# Nanobody design against a DUF3240 domain-containing protein

The target is a DUF3240 domain-containing protein from Chromatiales.

Target sequence: MNATRLDDIQEEENEALLTLVLPPALSDMLVDWLLEQPEVEGFISLPVNGHGGSEHSMSAAEKVAGYRKGWMVQTHMPQKAACELLGRLKQQFRGSDVHYWMMPLIVGGHLE

Starting nanobody, numbered sequentially along the chain: EVQLVESGGGLVQAGGSLRLSCVASGISLSLSGLAWYRQPPGNERDWVATILNGMTSYADSVKGRFTVSRDNAKNTLYLQMNSLEPEDTATYYCWDSKGDIWGQGTLVTVSS

A model of the two together, with the target as the first chain:
Amino acid sequence: MNATRLDDIQEEENEALLTLVLPPALSDMLVDWLLEQPEVEGFISLPVNGHGGSEHSMSAAEKVAGYRKGWMVQTHMPQKAACELLGRLKQQFRGSDVHYWMMPLIVGGHLE
Amino acid sequence: EVQLVESGGGLVQAGGSLRLSCVASGISLSLSGLAWYRQPPGNERDWVATILNGMTSYADSVKGRFTVSRDNAKNTLYLQMNSLEPEDTATYYCWDSKGDIWGQGTLVTVSS
């Protein structure tokens, strides 16, 4: 009899990828805030184009291009830590128009 | 109807100061992310400063010279601009994250 193939444990249990999308006006504020949080070992950010929504909020260049500029931040950590961070984020950035979602992370690492 | 109206712009000499106001109607600013942007003549709109829930952030070009604040009782956002430089010449706009709306702008001209 073999052990079940994954008795062993470990998978990337409890890791989650947290993704945030935000208006450019908030990017510096959010980046500075994230760097102060103990759960955040690092994150990446990249410019994104948001599609949909009201054109009335768009600059002249955005109206011509048909999209709204934004920033996306991605970071991963144990899921419980991500939920606690998200709770503080919701309080601190209430009213901000920051969008978020969380996805389970099967495995993560770096090749040393 | 939701409106943001900027005022306080004008002509000022380099080194001078101005205080801009943005008064909201039809929406409460107390729980919003609020920002100032500026559009120099012939250029794109650039972010200047943000205030959200007591946190503030500033573009590098204005740090130490500009201060954003708000008065919730008056439903008003302020930008105190000190040590003005000719490069600060622009139309200044306020922005509210919750309604994703903009004001009509107030012109600031800084002469050397």

All structures and binding effects described here are computed, not measured.

## 1. L31E/N53H/D100N

The starting design is the first lead. Its Leu31 (CDR1) brushes target Arg94 and Gly95, and its Asn53 (CDR2) hydrogen-bonds to the backbone of target Gln92 and Arg94. Its Asp100 (CDR3) rests against target Ser57 and forms a salt bridge with target Arg68.

Against the target, the L31E/N53H/D100N form is predicted to perform far worse than the current lead. No reliable bound structure emerges. Losing the salt bridge may contribute, but the edits cannot be separated.

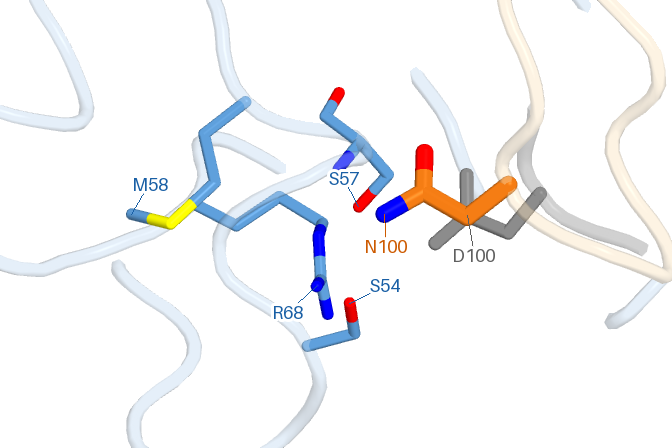
D100N overlaid on the earlier pose near target Ser57 and Arg68, with the old side chain gray, the new one orange and target residues blue. Here and below, any dashes link polar atoms that lie close in one sampled model; the text follows the consensus of the predictions, so the two can differ.

## 2. L31V/G33S/L52Y/Y58L

In the binder's CDR1, Leu31 grazes target Arg94 and Gly95, and Gly33 makes a backbone hydrogen bond with that glycine. In CDR2, Leu52 nestles against target Met29, Phe93 and Ser96, while Tyr58 has no lasting contact.

Should these edits be adopted, the target is expected to be held far more weakly. The binder finds no convincing placement, possibly because tyrosine is too bulky and polar for the site Leu52 fills.

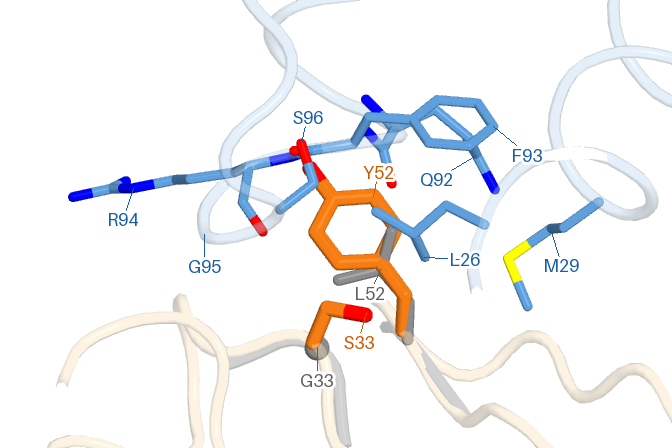
L52Y and G33S overlaid on the earlier pose near target Met29, Phe93 and Gly95.

## 3. S28D/T56I/D100N

Binder Ser28 (CDR1) makes no regular contact, Thr56 (CDR2) skims target Met29, and Asp100 pairs with target Arg68.

With this variant, binding is expected to fall far below the current lead's, and the bound arrangement is uncertain. D100N is shared with step 1, which suggests that this version of the binder depends on the salt bridge.

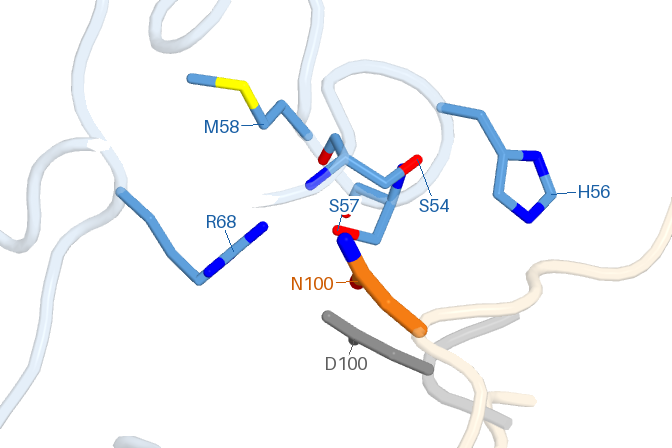
D100N overlaid on the earlier pose beside target Ser57, Met58 and Arg68.

## 4. L52F/M55G/K98S

Binder Leu52 and Met55 (CDR2) both cover target Met29 and Phe93, with Met55 also reaching target Gln92. Binder Lys98 (CDR3) just meets target Gly95.

Predicted affinity goes down sharply, with no dependable model of the complex. Enlarging one side chain while removing its neighbor probably spoils the fit over this hydrophobic patch.

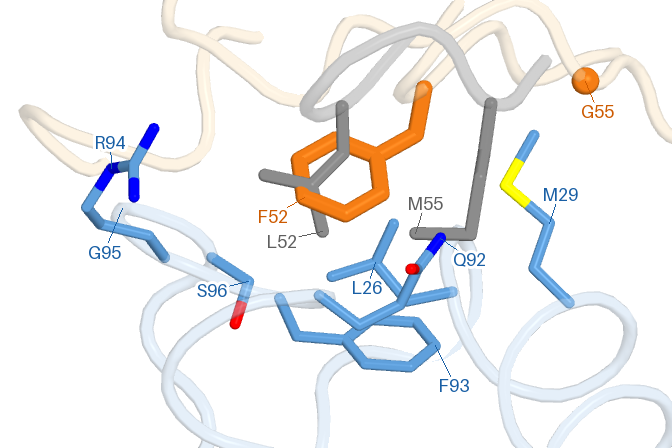
L52F and M55G near target Met29, Gln92 and Phe93.

## 5. M55Y/W95F/K98H

Binder Met55 lies on the same patch, Trp95 (CDR3) leans on target Pro23 and Ala25, and Lys98 brushes target Gly95.

In the predictions, this variant is likely much looser than the current lead, and its position on the target is unresolved. A rigid tyrosine may follow the surface less well than flexible methionine, though the other edits could also matter.

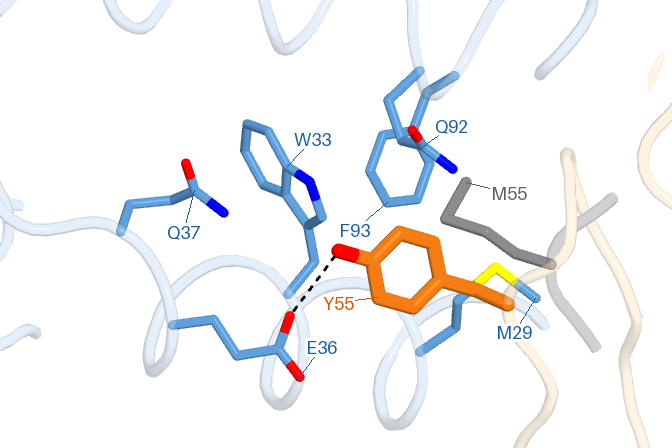
M55Y near target Met29, Trp33, Gln92 and Phe93.

## 6. L31E/N53H/S57K/D100N

This step combines the edits of step 1 with S57K. Binder Ser57 (CDR2) touches target Met29, while Leu31 and Asn53 sit by target Arg94 and Asp100 pairs with target Arg68.

Predicted binding improves, and the variant becomes the current lead. Binder Lys57 stretches along target Asp28 and Met29 and forms a salt bridge with Asp32. Binder Glu31 pairs with target Arg94, while His53 lies against that arginine and bonds to its backbone. Binder Asn100 hydrogen-bonds to target Glu62 and the backbone of target Ser57, still touching Arg68. Binder Gly33 loses its backbone bond.

S57K is the only difference from step 1, so it accounts for the turnaround. A long, positive side chain seems well suited to this acidic stretch of target helix, enough to make D100N acceptable.

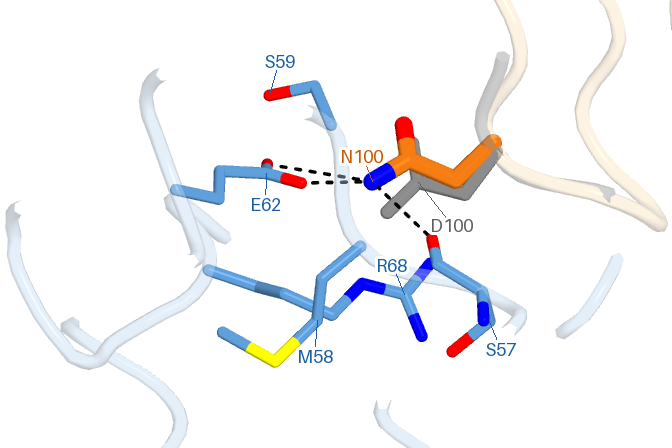
D100N near target Ser57, Glu62 and Arg68, with the old binder overlaid on the new pose.

## 7. L52W/S97K/G99F/N100L

Binder Leu52 contacts target Leu26, Met29, Phe93 and Ser96. In CDR3, Ser97 bonds to the backbone of target Gly95, Gly99 skims target Ser57, and Asn100 bonds to target Ser57 and Glu62.

This form is predicted to perform far worse than the current lead, and it yields no trustworthy pose. The added bulk probably crowds the interface, and leucine cannot make the side-chain hydrogen bonds of Asn100.

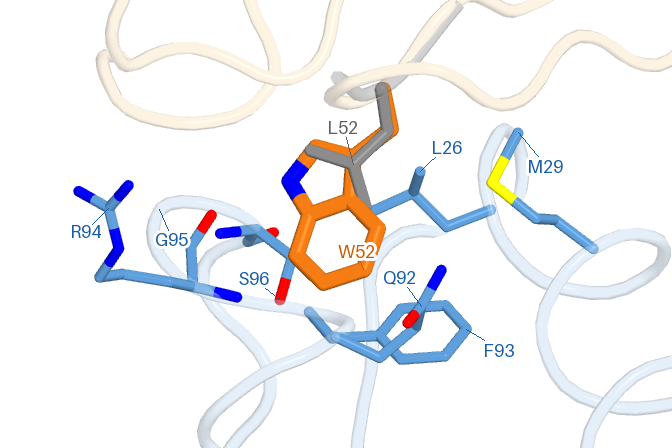
L52W overlaid on the earlier pose among target Leu26, Met29, Phe93 and Ser96.

## 8. S28D/L34N/G54E

Binder Ser28 and Leu34 (CDR1) and Gly54 (CDR2) have no persistent contact with the target.

With these edits, the target is expected to be held more tightly, and the variant becomes the current lead. The new residues make no lasting contact either, so contacts do not explain the gain. An effect on loop shape or overall charge is possible.

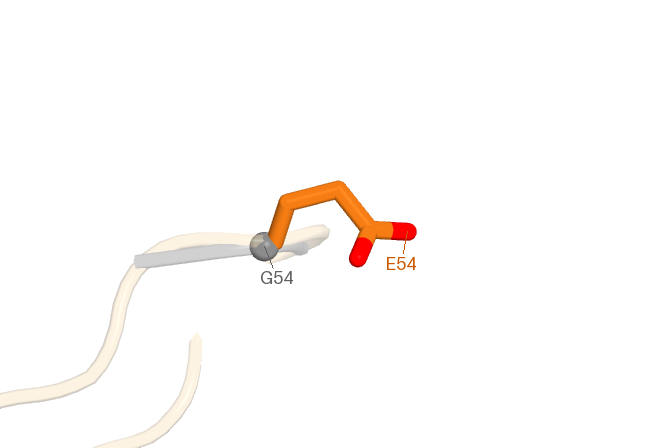
G54E, with no target residue close enough to be drawn.

## 9. T50I/L52P/M55I

In the binder's CDR2, Thr50 hydrogen-bonds to the backbone of target Ala25 and touches target Met29. Binder Leu52 and Met55 cover target Met29 and Phe93.

Binding is expected to decrease greatly relative to the current lead, and no credible complex forms. Isoleucine lacks threonine's hydroxyl, and proline may distort the loop that faces the hydrophobic patch.

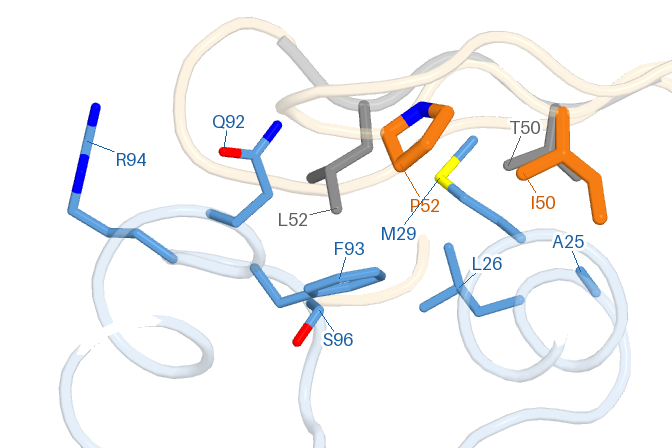
L52P and T50I overlaid on the earlier pose near target Ala25, Met29 and Phe93.

## 10. E31D/S97L/K98Q

Binder Glu31 forms a salt bridge with target Arg94. Binder Ser97 bonds to the backbone of target Gly95, which Lys98 lightly touches.

Predicted affinity goes down. Binder Asp31, apparently too short to reach the arginine, only grazes target Gly95, as does Gln98. Binder Leu97 trades the hydrogen bond for contact with target Pro23, Leu26 and Ser96. Its bulk may displace neighbors, since framework Tyr37 loses target Ala25 and binder Trp95 loses target Pro23.

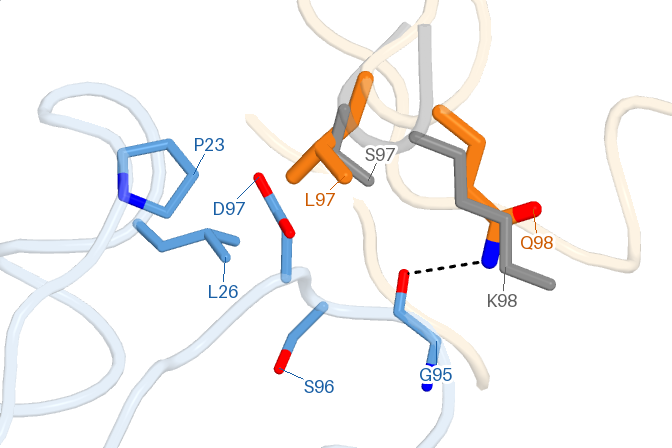
S97L and K98Q near target Pro23, Leu26, Gly95 and Ser96.

## 11. G33A/T56I/K98S

Binder Gly33 and Lys98 only brush target Gly95, and Thr56 skims target Met29.

This variant is predicted to be tighter and becomes the current lead. Binder Ala33 now meets target Leu26, Ile56 stays marginal, and Ser98 has no regular contact. Binder Lys57 leaves target Asp28 but keeps its salt bridge. The alanine methyl plausibly fills a small hydrophobic gap, although its effect is not isolated.

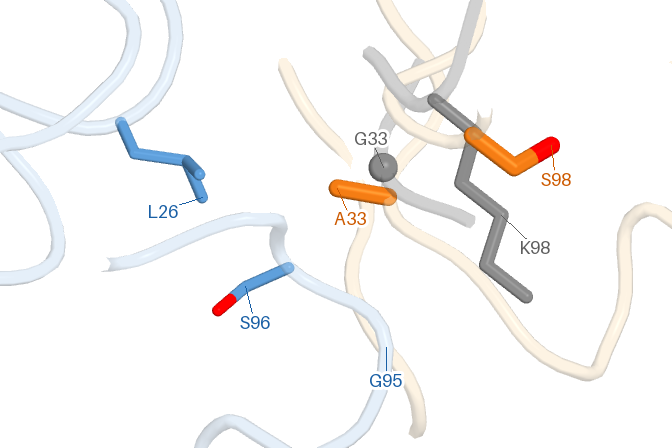
G33A and K98S near target Leu26, Gly95 and Ser96.

## 12. S32T/W95F/S97V

Binder Ser32 (CDR1) grazes target Gly95, and Trp95 rests on target Pro23 and Ala25. Binder Ser97 bonds to the backbone of target Gly95 and touches Ser96.

Predicted binding holds about level, and the current lead stays. Binder Thr32 remains peripheral and Phe95 loses contact, but Val97 takes up target Pro23, Ala25 and Leu26. Binder Ser98 gains a backbone bond to target Gly95, and Glu31 recovers a salt bridge with target Arg94 that had lapsed. Binder Tyr37 loses its bond to target Ala25. The gains and losses appear to cancel.

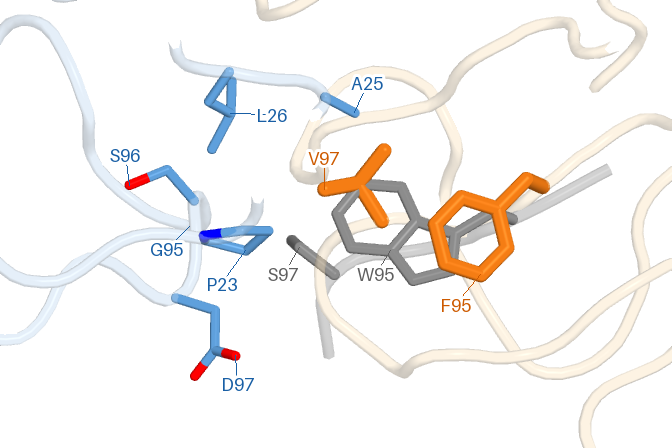
S97V and W95F near target Pro23, Ala25, Leu26 and Gly95.

## 13. A33M/A35T/I56V

Binder Ala33 contacts target Leu26, while Ala35 (CDR1) just reaches target Ala25 and Ile56 skims target Met29.

This form is predicted to perform far worse than the current lead. Binder Met33 spans target Pro23 and Leu26, Thr35 presses on target Ala25, and Val56 stays marginal. Binder Lys57 regains target Asp28, but Tyr37 loses its bond to target Ala25 and Ser97 slips off target Ser96. The larger side chains may overfill a tight space, so added contact need not mean a better fit.

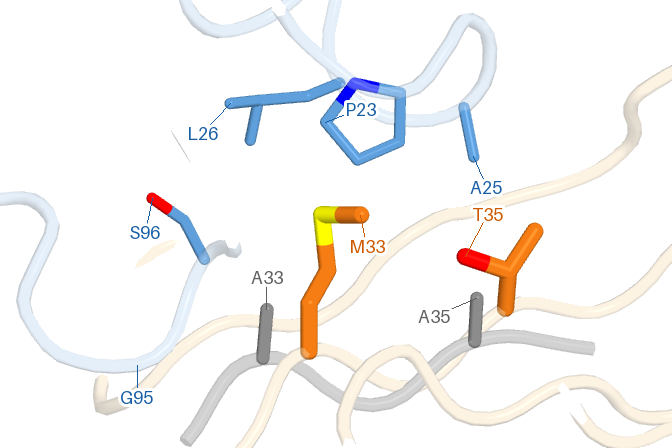
A33M and A35T near target Pro23, Ala25 and Leu26.

## 14. T50I/K57S/S97A/G99M

Binder Thr50 and Ser97 bond to the backbone of target Ala25 and Gly95, respectively. Binder Lys57 pairs with target Asp32, and Gly99 brushes target His56 and Ser57.

Should these edits be adopted, the target is expected to be held more weakly. Binder Ile50 contacts target Ala25, Leu26 and Met29, Ser57 keeps only target Met29, Ala97 keeps only target Ser96, and Met99 finds no partner. Binder Ala33 and Tyr37 also lose their contacts. A new salt bridge from binder Glu44 to target Lys69 and contact between binder Ser32 and target Gly95 seem too little to replace the lost polar anchors.

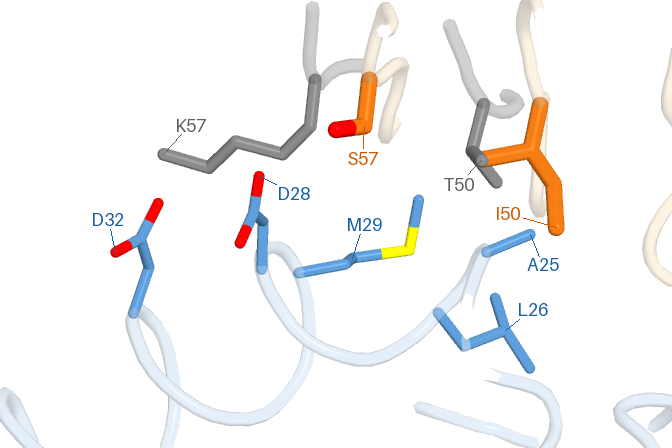
T50I and K57S near target Ala25, Met29 and Asp32.

## 15. T50L/H53W/S97R

Binder Thr50, His53 and Ser97 hydrogen-bond to the backbone of target Ala25, Arg94 and Gly95, respectively.

Binding is expected to drop far below the current lead's, with no well-defined pose. Each replacement is larger, so crowding and disrupted hydrogen bonds are both plausible causes.

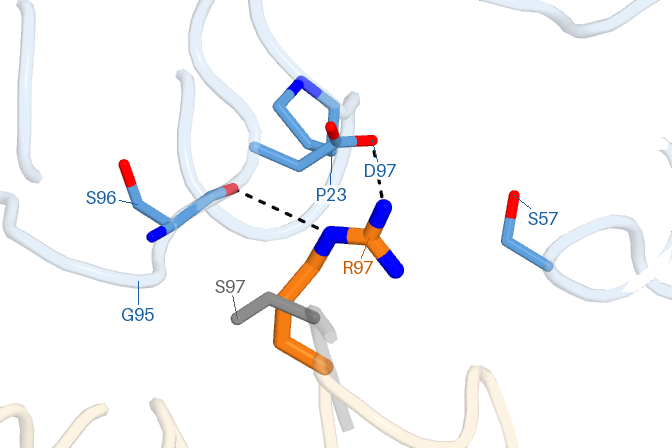
S97R near target Pro23, Gly95, Ser96 and Asp97.

## 16. T50L/G99D/N100R

Binder Thr50 bonds to target Ala25, and Gly99 skims target His56 and Ser57. Binder Asn100 bonds to the backbone of target Ser57 and lies against target Arg68.

Predicted affinity goes down steeply. Binder Leu50 contacts target Ala25, Leu26 and Met29 without the hydrogen bond, and Asp99 meets target His56. Binder Arg100 gains a salt bridge with target Asp97 but sits close to target Arg68, where like charges probably repel. Binder Ala33 loses target Leu26, and Tyr37 loses its bond to target Ala25.

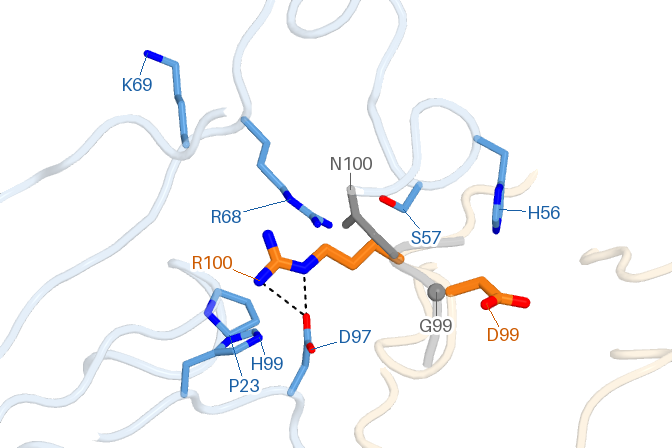
N100R and G99D near target His56, Ser57, Arg68 and Asp97.

## Overall best design

The best design is the lead from step 11, carrying the edits of steps 6, 8 and 11: S28D/L31E/G33A/L34N/N53H/G54E/T56I/S57K/K98S/D100N. It is predicted to bind far better than the start, with a confidently modelled interface.

Final sequence: EVQLVESGGGLVQAGGSLRLSCVASGIDLSESANAWYRQPPGNERDWVATILHEMIKYADSVKGRFTVSRDNAKNTLYLQMNSLEPEDTATYYCWDSSGNIWGQGTLVTVSS

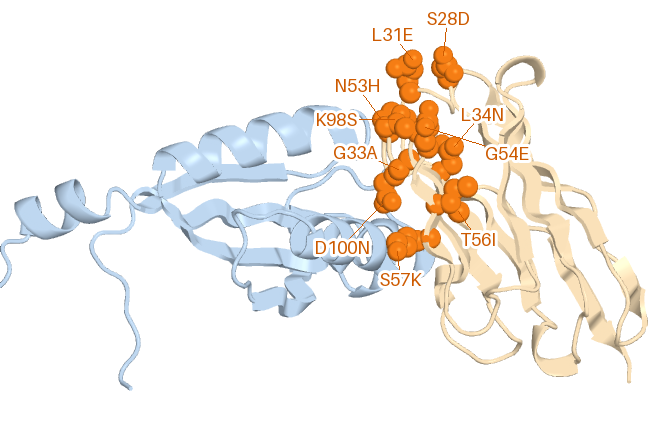
The whole final complex, with the target pale blue, the binder pale orange and side chains that differ from the start as orange spheres.

## What the target wants from a binder

The predictions favor close-fitting cover of the target surface from Pro23 to Met29, together with Phe93. Binder Tyr37, Trp47 and Trp95 gather around target Ala25, Leu52 and Met55 cover target Met29 and Phe93, and a small Ala33 meets target Leu26. Every variant that changes Leu52 or Met55 fares far worse, though always alongside other edits.

They also favor polar groups that reach the target backbone: binder Tyr37, Trp47 and Thr50 at Ala25, His53 at Arg94, Ser97 at Gly95, and Asn100 at Ser57. Valine at binder position 97 is tolerated in combination with W95F and S32T.

The best-supported single edit is S57K, which places a long, positive side chain opposite target Asp32. Binder Glu31 can pair with target Arg94, but that bridge comes and goes, and neutral Asn100 fares well only with Lys57 present.

The predictions argue against aromatics or proline at binder position 52, leucine or isoleucine in place of Thr50, bulky side chains at 33 and 97, and a positive charge at 100 beside target Arg68.